# Reading sixteen substitutions on a helical minibinder against a tetrahydropterin synthase

The target is 6-carboxy-5,6,7,8-tetrahydropterin synthase from Lactococcus garvieae, possibly one domain of it: MKRIYRLKFYINASHAIRWEKGIGQKHNHTWEIVCEFKGLNDKFISFFEAEKVVRNILDKFEGTYLNETPTFQNINPTLENVTEVFFERLSQDIKKVDGQLVQVEIAEKPTHIFRIEAEDDL

The starting binder is a 92-residue helical minibinder: DLERLEETFSKLVDVLIKIDPSYKEDYNDDREFFREIAEDDGDPRQLISMSKFLVDSGKDVLKENNAEGSPEATEALKELKEAAAALEAEYQ

The site is mostly strand surface. Y10, N12, A13, H27, N28, H29, T30 and E32 form its middle, K8, K26 and K109 add positive charge, and E62, G63 and P110 come from loops, with R55 on a nearby helix. The binder covers it with helix 2 (S22 to I37 at the interface) and helix 3 (Q46 to D60). Every structure and every ranking below is a computer prediction of interface quality, and no experiment stands behind any of them.

Each variant carries one substitution on the incumbent, the best design so far. The starting binder is the first incumbent. Position 32 is a glutamate on both chains, so watch which chain is meant.

## 1. D to R at position 26

D26 is on helix 2, facing the target's central strands. Its side chain hydrogen-bonds to H27 and to the backbone of N28, and rests against H27.

In the D to R variant at position 26, the predicted interaction with the target is greatly weakened. The incumbent stays.

The model no longer settles on a placement for the binder, so there are no new contacts to trust. A likely reason is that arginine replaces an acid that was hydrogen-bonding here, and brings positive charge close to K26.

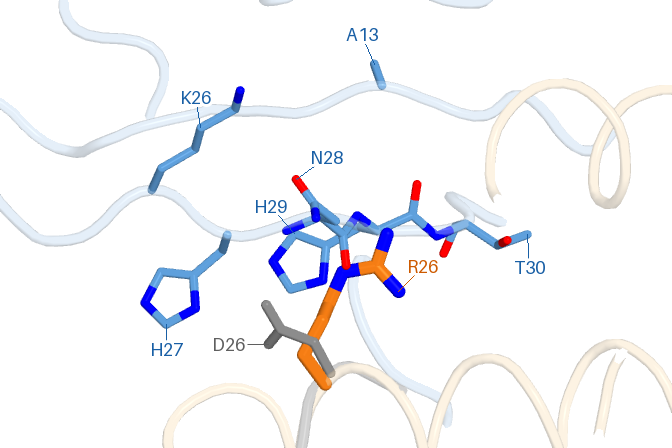
Close-up of D to R at position 26, with the variant laid onto the earlier design's pose: old side chain gray, new one orange, and target residues A13, K26, H27, N28, H29 and T30 blue. Only one of the repeated predictions is pictured each time, with dashes for its possible hydrogen bonds; the discussion ignores those that don't recur across predictions.

## 2. S to R at position 49

S49 is on helix 3, near the target's N12 and E62. The small serine makes only marginal contact with either.

Model output for S to R at position 49: improved predicted binding to the target. The substitution is carried forward, and this variant is the new incumbent.

R49 forms a salt bridge with the target's E62, though it also sits near the like-charged R55. Elsewhere, D26 now makes contact with N28. The plausible gain is the charge pairing with E62, which apparently outweighs the proximity to R55.

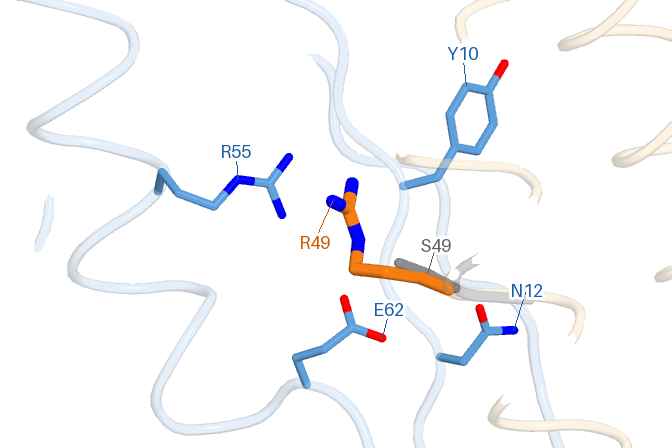
Close-up of S to R at position 49, with target residues Y10, N12, R55 and E62.

## 3. D to F at position 29

D29 is on helix 2, lying against the target's K109 and P110.

The complex formed by the target and the binder bearing D to F at position 29 is likely much looser than with the incumbent, by the model's ranking. The incumbent is kept.

Again the prediction gives no dependable placement, so F29's contacts can't be read. On paper a phenylalanine might suit P110. It is also much bulkier than aspartate and gives up a negative charge beside K109, and either could be behind the drop.

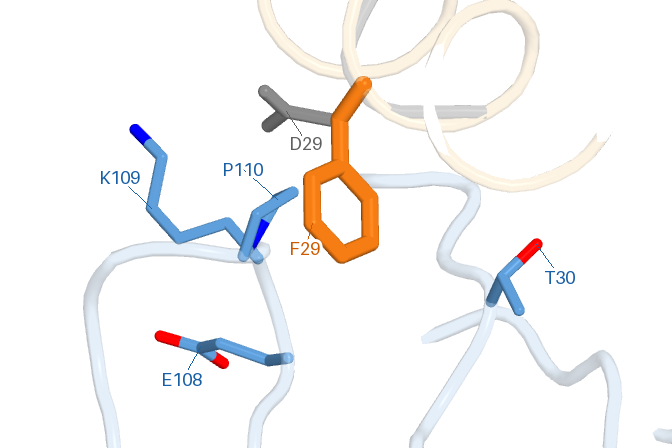
Close-up of D to F at position 29, with the variant laid onto the earlier design's pose and target residues T30, E108, K109 and P110.

## 4. D to E at position 26

This is position 26 again, now with the charge kept and the side chain one carbon longer. In the incumbent, D26 hydrogen-bonds to H27 and to the backbone of N28, and touches both residues.

Judged against the incumbent, D to E at position 26 confers greatly diminished predicted binding to the target. It is not carried forward.

E26 keeps both hydrogen bonds and its contact with H27, but loses contact with N28. Around it, S22 loses its hydrogen bond to Q25, Y23 its contact with N28, and Y27 its hydrogen bond to N28. E25 gains contact with K109, and F53 with N28. The extra length probably disturbs a close fit, so negative charge alone doesn't seem to be enough here.

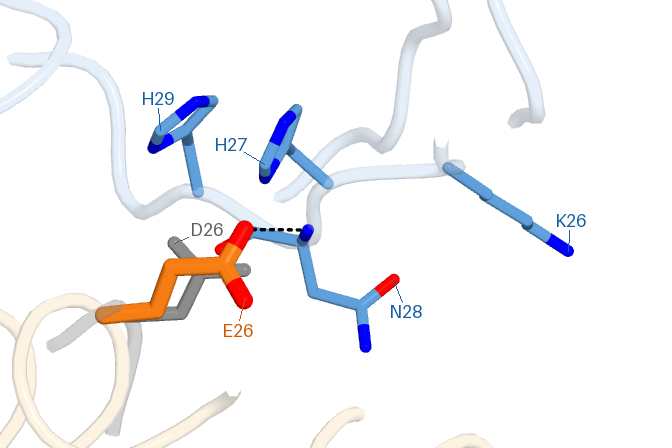
Close-up of D to E at position 26, with target residues K26, H27, N28 and H29.

## 5. E to R at position 32

The binder's E32 is on helix 2, where it lies against the target's P110.

Per the model, E to R at position 32 probably lowers affinity for the target. The incumbent stays.

R32 still lies against P110, and Q46 even picks up contact with Y10. The contact list therefore doesn't explain the loss. The charge has been reversed, but nothing modelled ties that to the result.

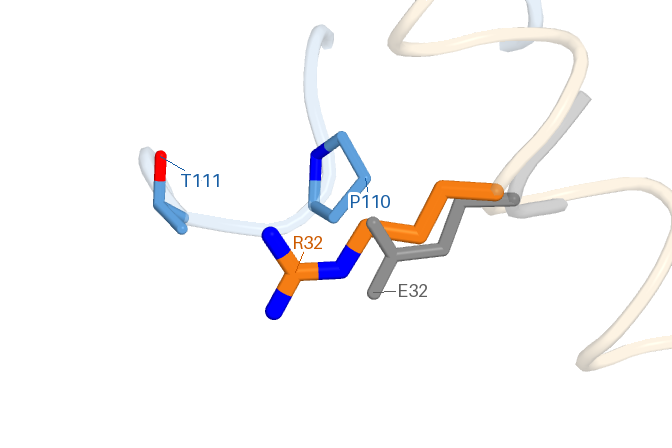
Close-up of E to R at position 32, with target residues P110 and T111.

## 6. E to R at position 36

E36 is one helical turn further along helix 2. Its main feature is an unfavorable one: it sits close to the target's E32, negative against negative.

In the E to R variant at position 36, the predicted interaction with the target is strengthened. The substitution is kept, and the incumbent now carries R36 alongside R49.

R36 lies against P110, and the clash of like charges is gone, which is the likeliest source of the gain. There is some reshuffling too. Y23 swaps its contact with N28 for contact with Q25 and hydrogen bonds to Q25 and the backbone of K26, while D26 loses its contact with N28 and its hydrogen bond to that residue's backbone.

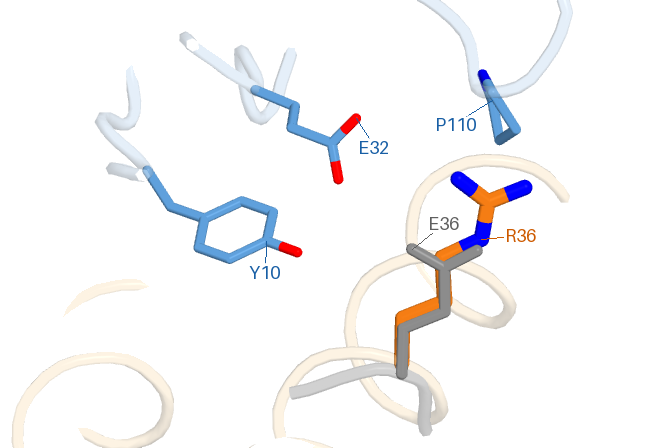
Close-up of E to R at position 36, with target residues Y10, E32 and P110.

## 7. F to L at position 53

F53 is on helix 3, with its ring against the target's N12, A13, N28 and G63.

Model output for F to L at position 53: strongly impaired predicted binding to the target. The incumbent is unchanged.

L53 reaches only N12. At the other end of the interface, S22 and Y23 both lose their hydrogen bonds to Q25, and Y23 its contact there as well. Leucine is still greasy but smaller and not aromatic, so it probably can't cover the surface that the ring covered.

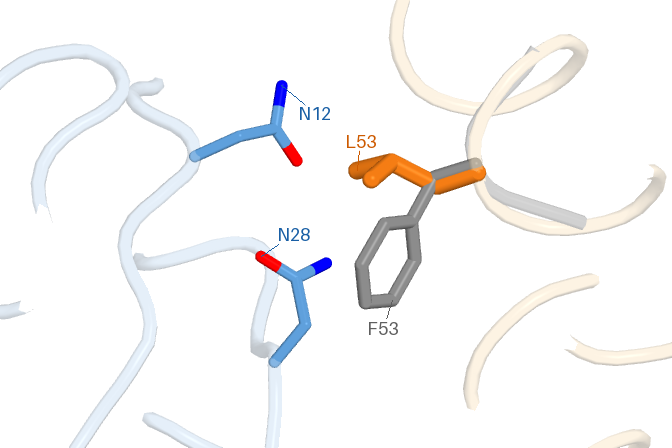
Close-up of F to L at position 53, with the old binder laid onto the new pose and target residues N12 and N28.

## 8. D to E at position 40

D40 is near the end of helix 2 and forms a salt bridge with the target's K8.

The complex formed by the target and the binder bearing D to E at position 40 is likely no different in strength from the incumbent's, as modelled. D40 stays.

E40 keeps the salt bridge and adds a hydrogen bond to Y10, but it also comes close to the target's E32, a like charge. M50 gains contact with T30. The new hydrogen bond and the new repulsion may roughly cancel.

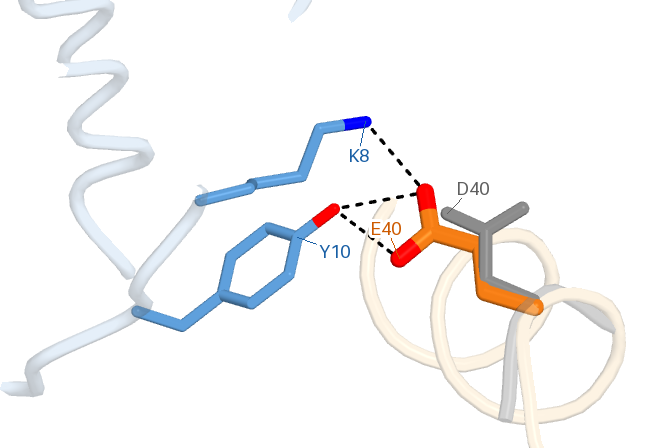
Close-up of D to E at position 40, with target residues K8 and Y10.

## 9. D to M at position 30

D30 is mid-helix 2, over the target's N28, H29 and T30. It hydrogen-bonded to T30 in the starting design, but in the incumbent it has only slight contact with the three.

Judged against the incumbent, D to M at position 30 confers improved predicted binding to the target. The substitution is carried forward, and the incumbent now has R49, R36 and M30.

M30 lies against H29 and T30. Y23 returns to N28, giving up its contacts with Q25 and K26, and D26 regains both its contact with N28 and its hydrogen bond to that backbone. A long, flexible, nonpolar side chain probably fills this spot better than a short acid that had little to bond with.

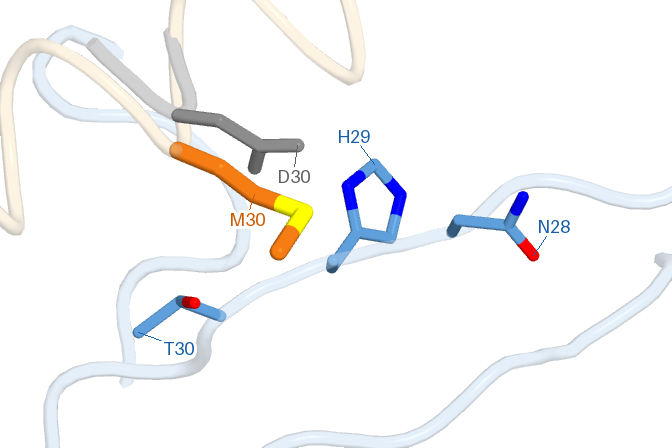
Close-up of D to M at position 30, with target residues N28, H29 and T30.

## 10. Y to D at position 23

Y23 is near the start of helix 2, with its ring against the target's N28.

Per the model, Y to D at position 23 probably lowers affinity for the target. Y23 stays in the incumbent.

D23 makes no lasting contact with the target. S22 loses its hydrogen bond to Q25, and D26 its contact with N28 and its hydrogen bond to that backbone. E25 gains contact with K109 and F53 with G63. Aspartate is probably too short to replace the tyrosine's contact surface.

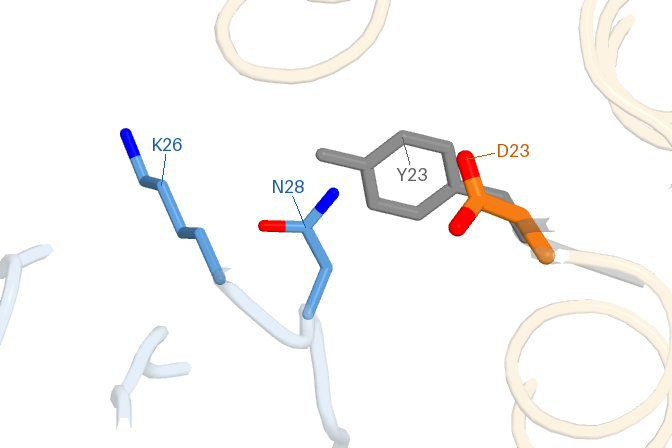
Close-up of Y to D at position 23, with target residues K26 and N28.

## 11. F to K at position 33

F33 is in the middle of helix 2 and touches more of the target than most of its neighbors: Y10, T30, E32, K109 and P110.

In the F to K variant at position 33, the predicted interaction with the target is preserved. With no gain, F33 stays in the incumbent.

K33 contacts only T30, and hydrogen-bonds to its backbone. D29 also loses K109, the binder's E32 loses P110, and S57 loses N28. So much lost contact would suggest a penalty, and the contacts don't explain why none is predicted.

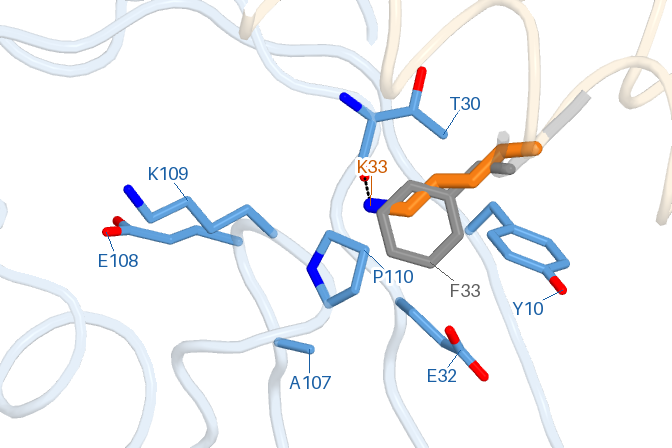
Close-up of F to K at position 33, with target residues Y10, T30, E32, A107, E108, K109 and P110.

## 12. M to N at position 30

Position 30 now goes from methionine, which lies against H29 and T30, to a short polar side chain.

Model output for M to N at position 30: impaired predicted binding to the target. M30 is retained.

N30 hydrogen-bonds to the backbones of N28 and T30, but Y23 and D26 both lose contact with N28. The new hydrogen bonds seemingly don't repay the lost nonpolar contact, which agrees with the earlier D to M result.

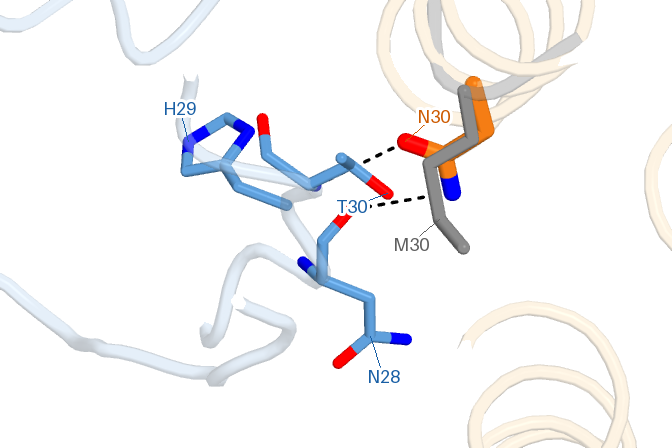
Close-up of M to N at position 30, with target residues N28, H29 and T30.

## 13. E to R at position 32, in the newer background

This is the same substitution as in the fifth variant, now beside R36 and M30. The binder's E32 still lies against P110.

The complex formed by the target and the binder bearing E to R at position 32 is likely no different in strength from the incumbent's, according to the model. The incumbent keeps E32.

R32 also lies against P110, and R36 now forms a salt bridge with the target's E32. That added pairing may offset whatever cost this substitution had before, but two background changes separate the tests, so the cause stays open.

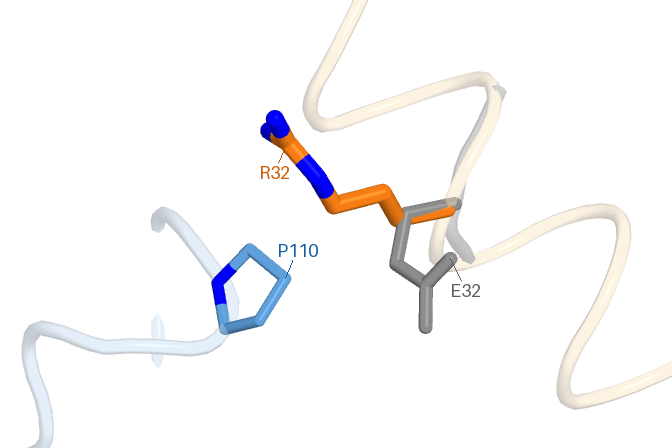
Close-up of E to R at position 32 in the newer background, with target residue P110.

## 14. Y to E at position 23

Y23, against N28, is now replaced by a longer acid than the aspartate tried before.

Judged against the incumbent, Y to E at position 23 confers diminished predicted binding to the target. Y23 stays.

E23 does find partners, hydrogen-bonding to Q25 and H27, and D29 gains a salt bridge with K109. But S22 loses its hydrogen bond to Q25, and D26 loses contact with H27 and its hydrogen bond to the backbone of N28. As with aspartate, the aromatic contact with N28 is gone, and new polar contacts don't seem to make up for it.

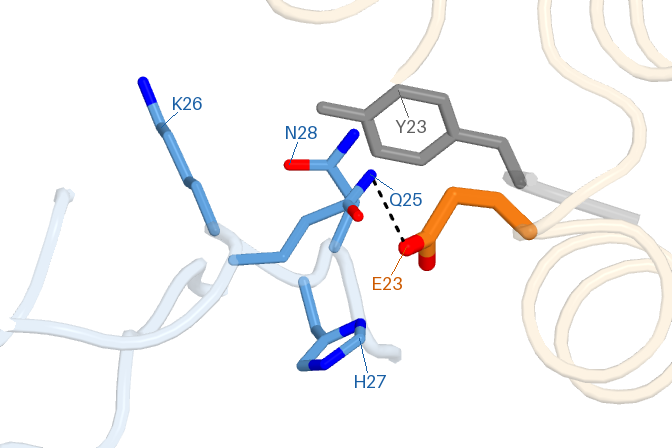
Close-up of Y to E at position 23, with target residues Q25, K26, H27 and N28.

## 15. S to P at position 57

S57 is on helix 3, where it touches the target's N28.

Per the model, S to P at position 57 probably lowers affinity for the target. S57 stays.

P57 still touches N28, and there are gains elsewhere: M30 reaches N28, R49 pairs with E62, and F53 reaches G63. Y23 and D26, however, lose N28. Proline fits poorly inside a helix, so a slight disturbance of helix 3 is a reasonable guess, though the contacts don't prove it.

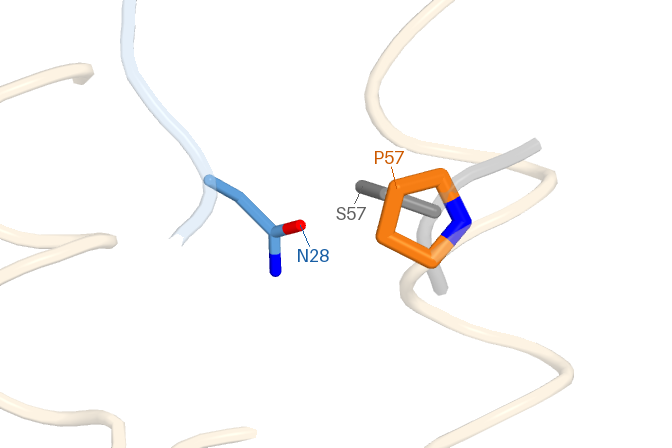
Close-up of S to P at position 57, with target residue N28.

## 16. D to R at position 26, in the newer background

This repeats the first substitution on the current incumbent, where D26 hydrogen-bonds to H27 and the backbone of N28 and touches both.

In the D to R variant at position 26, the predicted interaction with the target is again greatly weakened. The incumbent stands.

This time the model does offer a placement, and it is a different one. R26 lies against Y10, T30, K109 and P110 and hydrogen-bonds to the backbones of T30 and A107, while S22, Y23 and Y27 lose their contacts with Q25 and N28. Arginine finds partners, but probably at the expense of the arrangement that D26 supports.

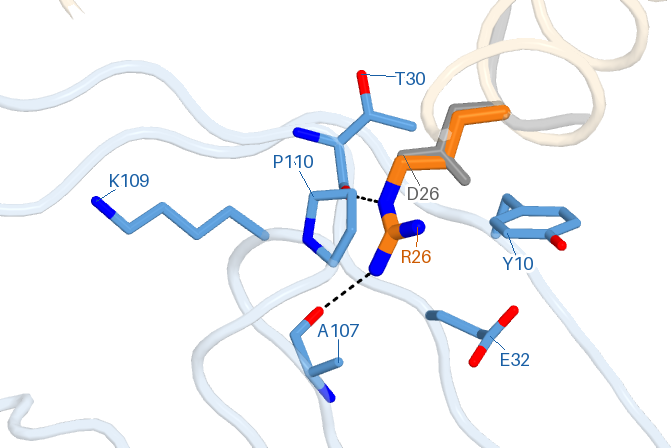
Close-up of D to R at position 26 in the newer background, with the old binder laid onto the new pose and target residues Y10, T30, E32, A107, K109 and P110.

## The final design

The best design overall carries S to R at position 49, E to R at position 36 and D to M at position 30, and is predicted to be far better than the starting binder: DLERLEETFSKLVDVLIKIDPSYKEDYNDMREFFRRIAEDDGDPRQLIRMSKFLVDSGKDVLKENNAEGSPEATEALKELKEAAAALEAEYQ

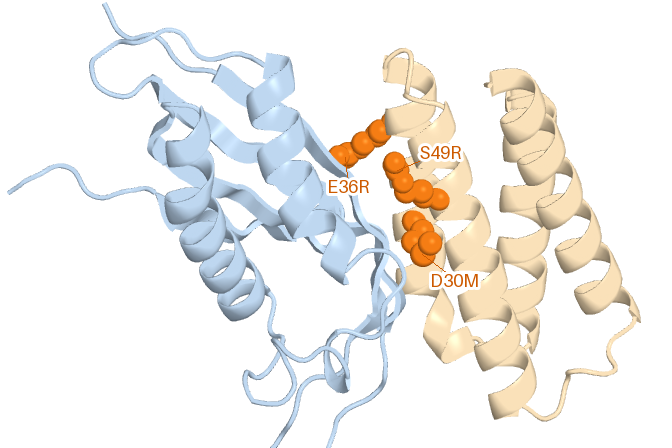
The whole final complex, target pale blue and binder pale orange, with the side chains that differ from the start as orange spheres.

## What this target wants from a binder

The predictions favor a short acid at position 26, facing H27 and N28. Arginine fails there twice and even glutamate costs a lot, so both charge and length seem to matter. They favor an aromatic ring at 23 against N28, where both acids do worse, and phenylalanine at 53 over N12, A13 and N28, where leucine is too little.

At position 30, over H29 and T30, a flexible nonpolar side chain is favored over either short polar one tried. Near the target's acids, positive charge helps: arginine at 49 by E62, and arginine at 36 by E32. An acid at 40 suits K8, and aspartate and glutamate score alike.

Some positions are less settled. Aspartate at 29, by K109 and P110, is preferred to phenylalanine, the only alternative tried. Position 33 accepts lysine despite the lost contacts, and arginine at 32 is worse in one background and neutral in another. What the predictions advise against is like charge facing like, bulk at 29, proline at 57 within helix 3, and trading well-placed nonpolar contact for a few new hydrogen bonds.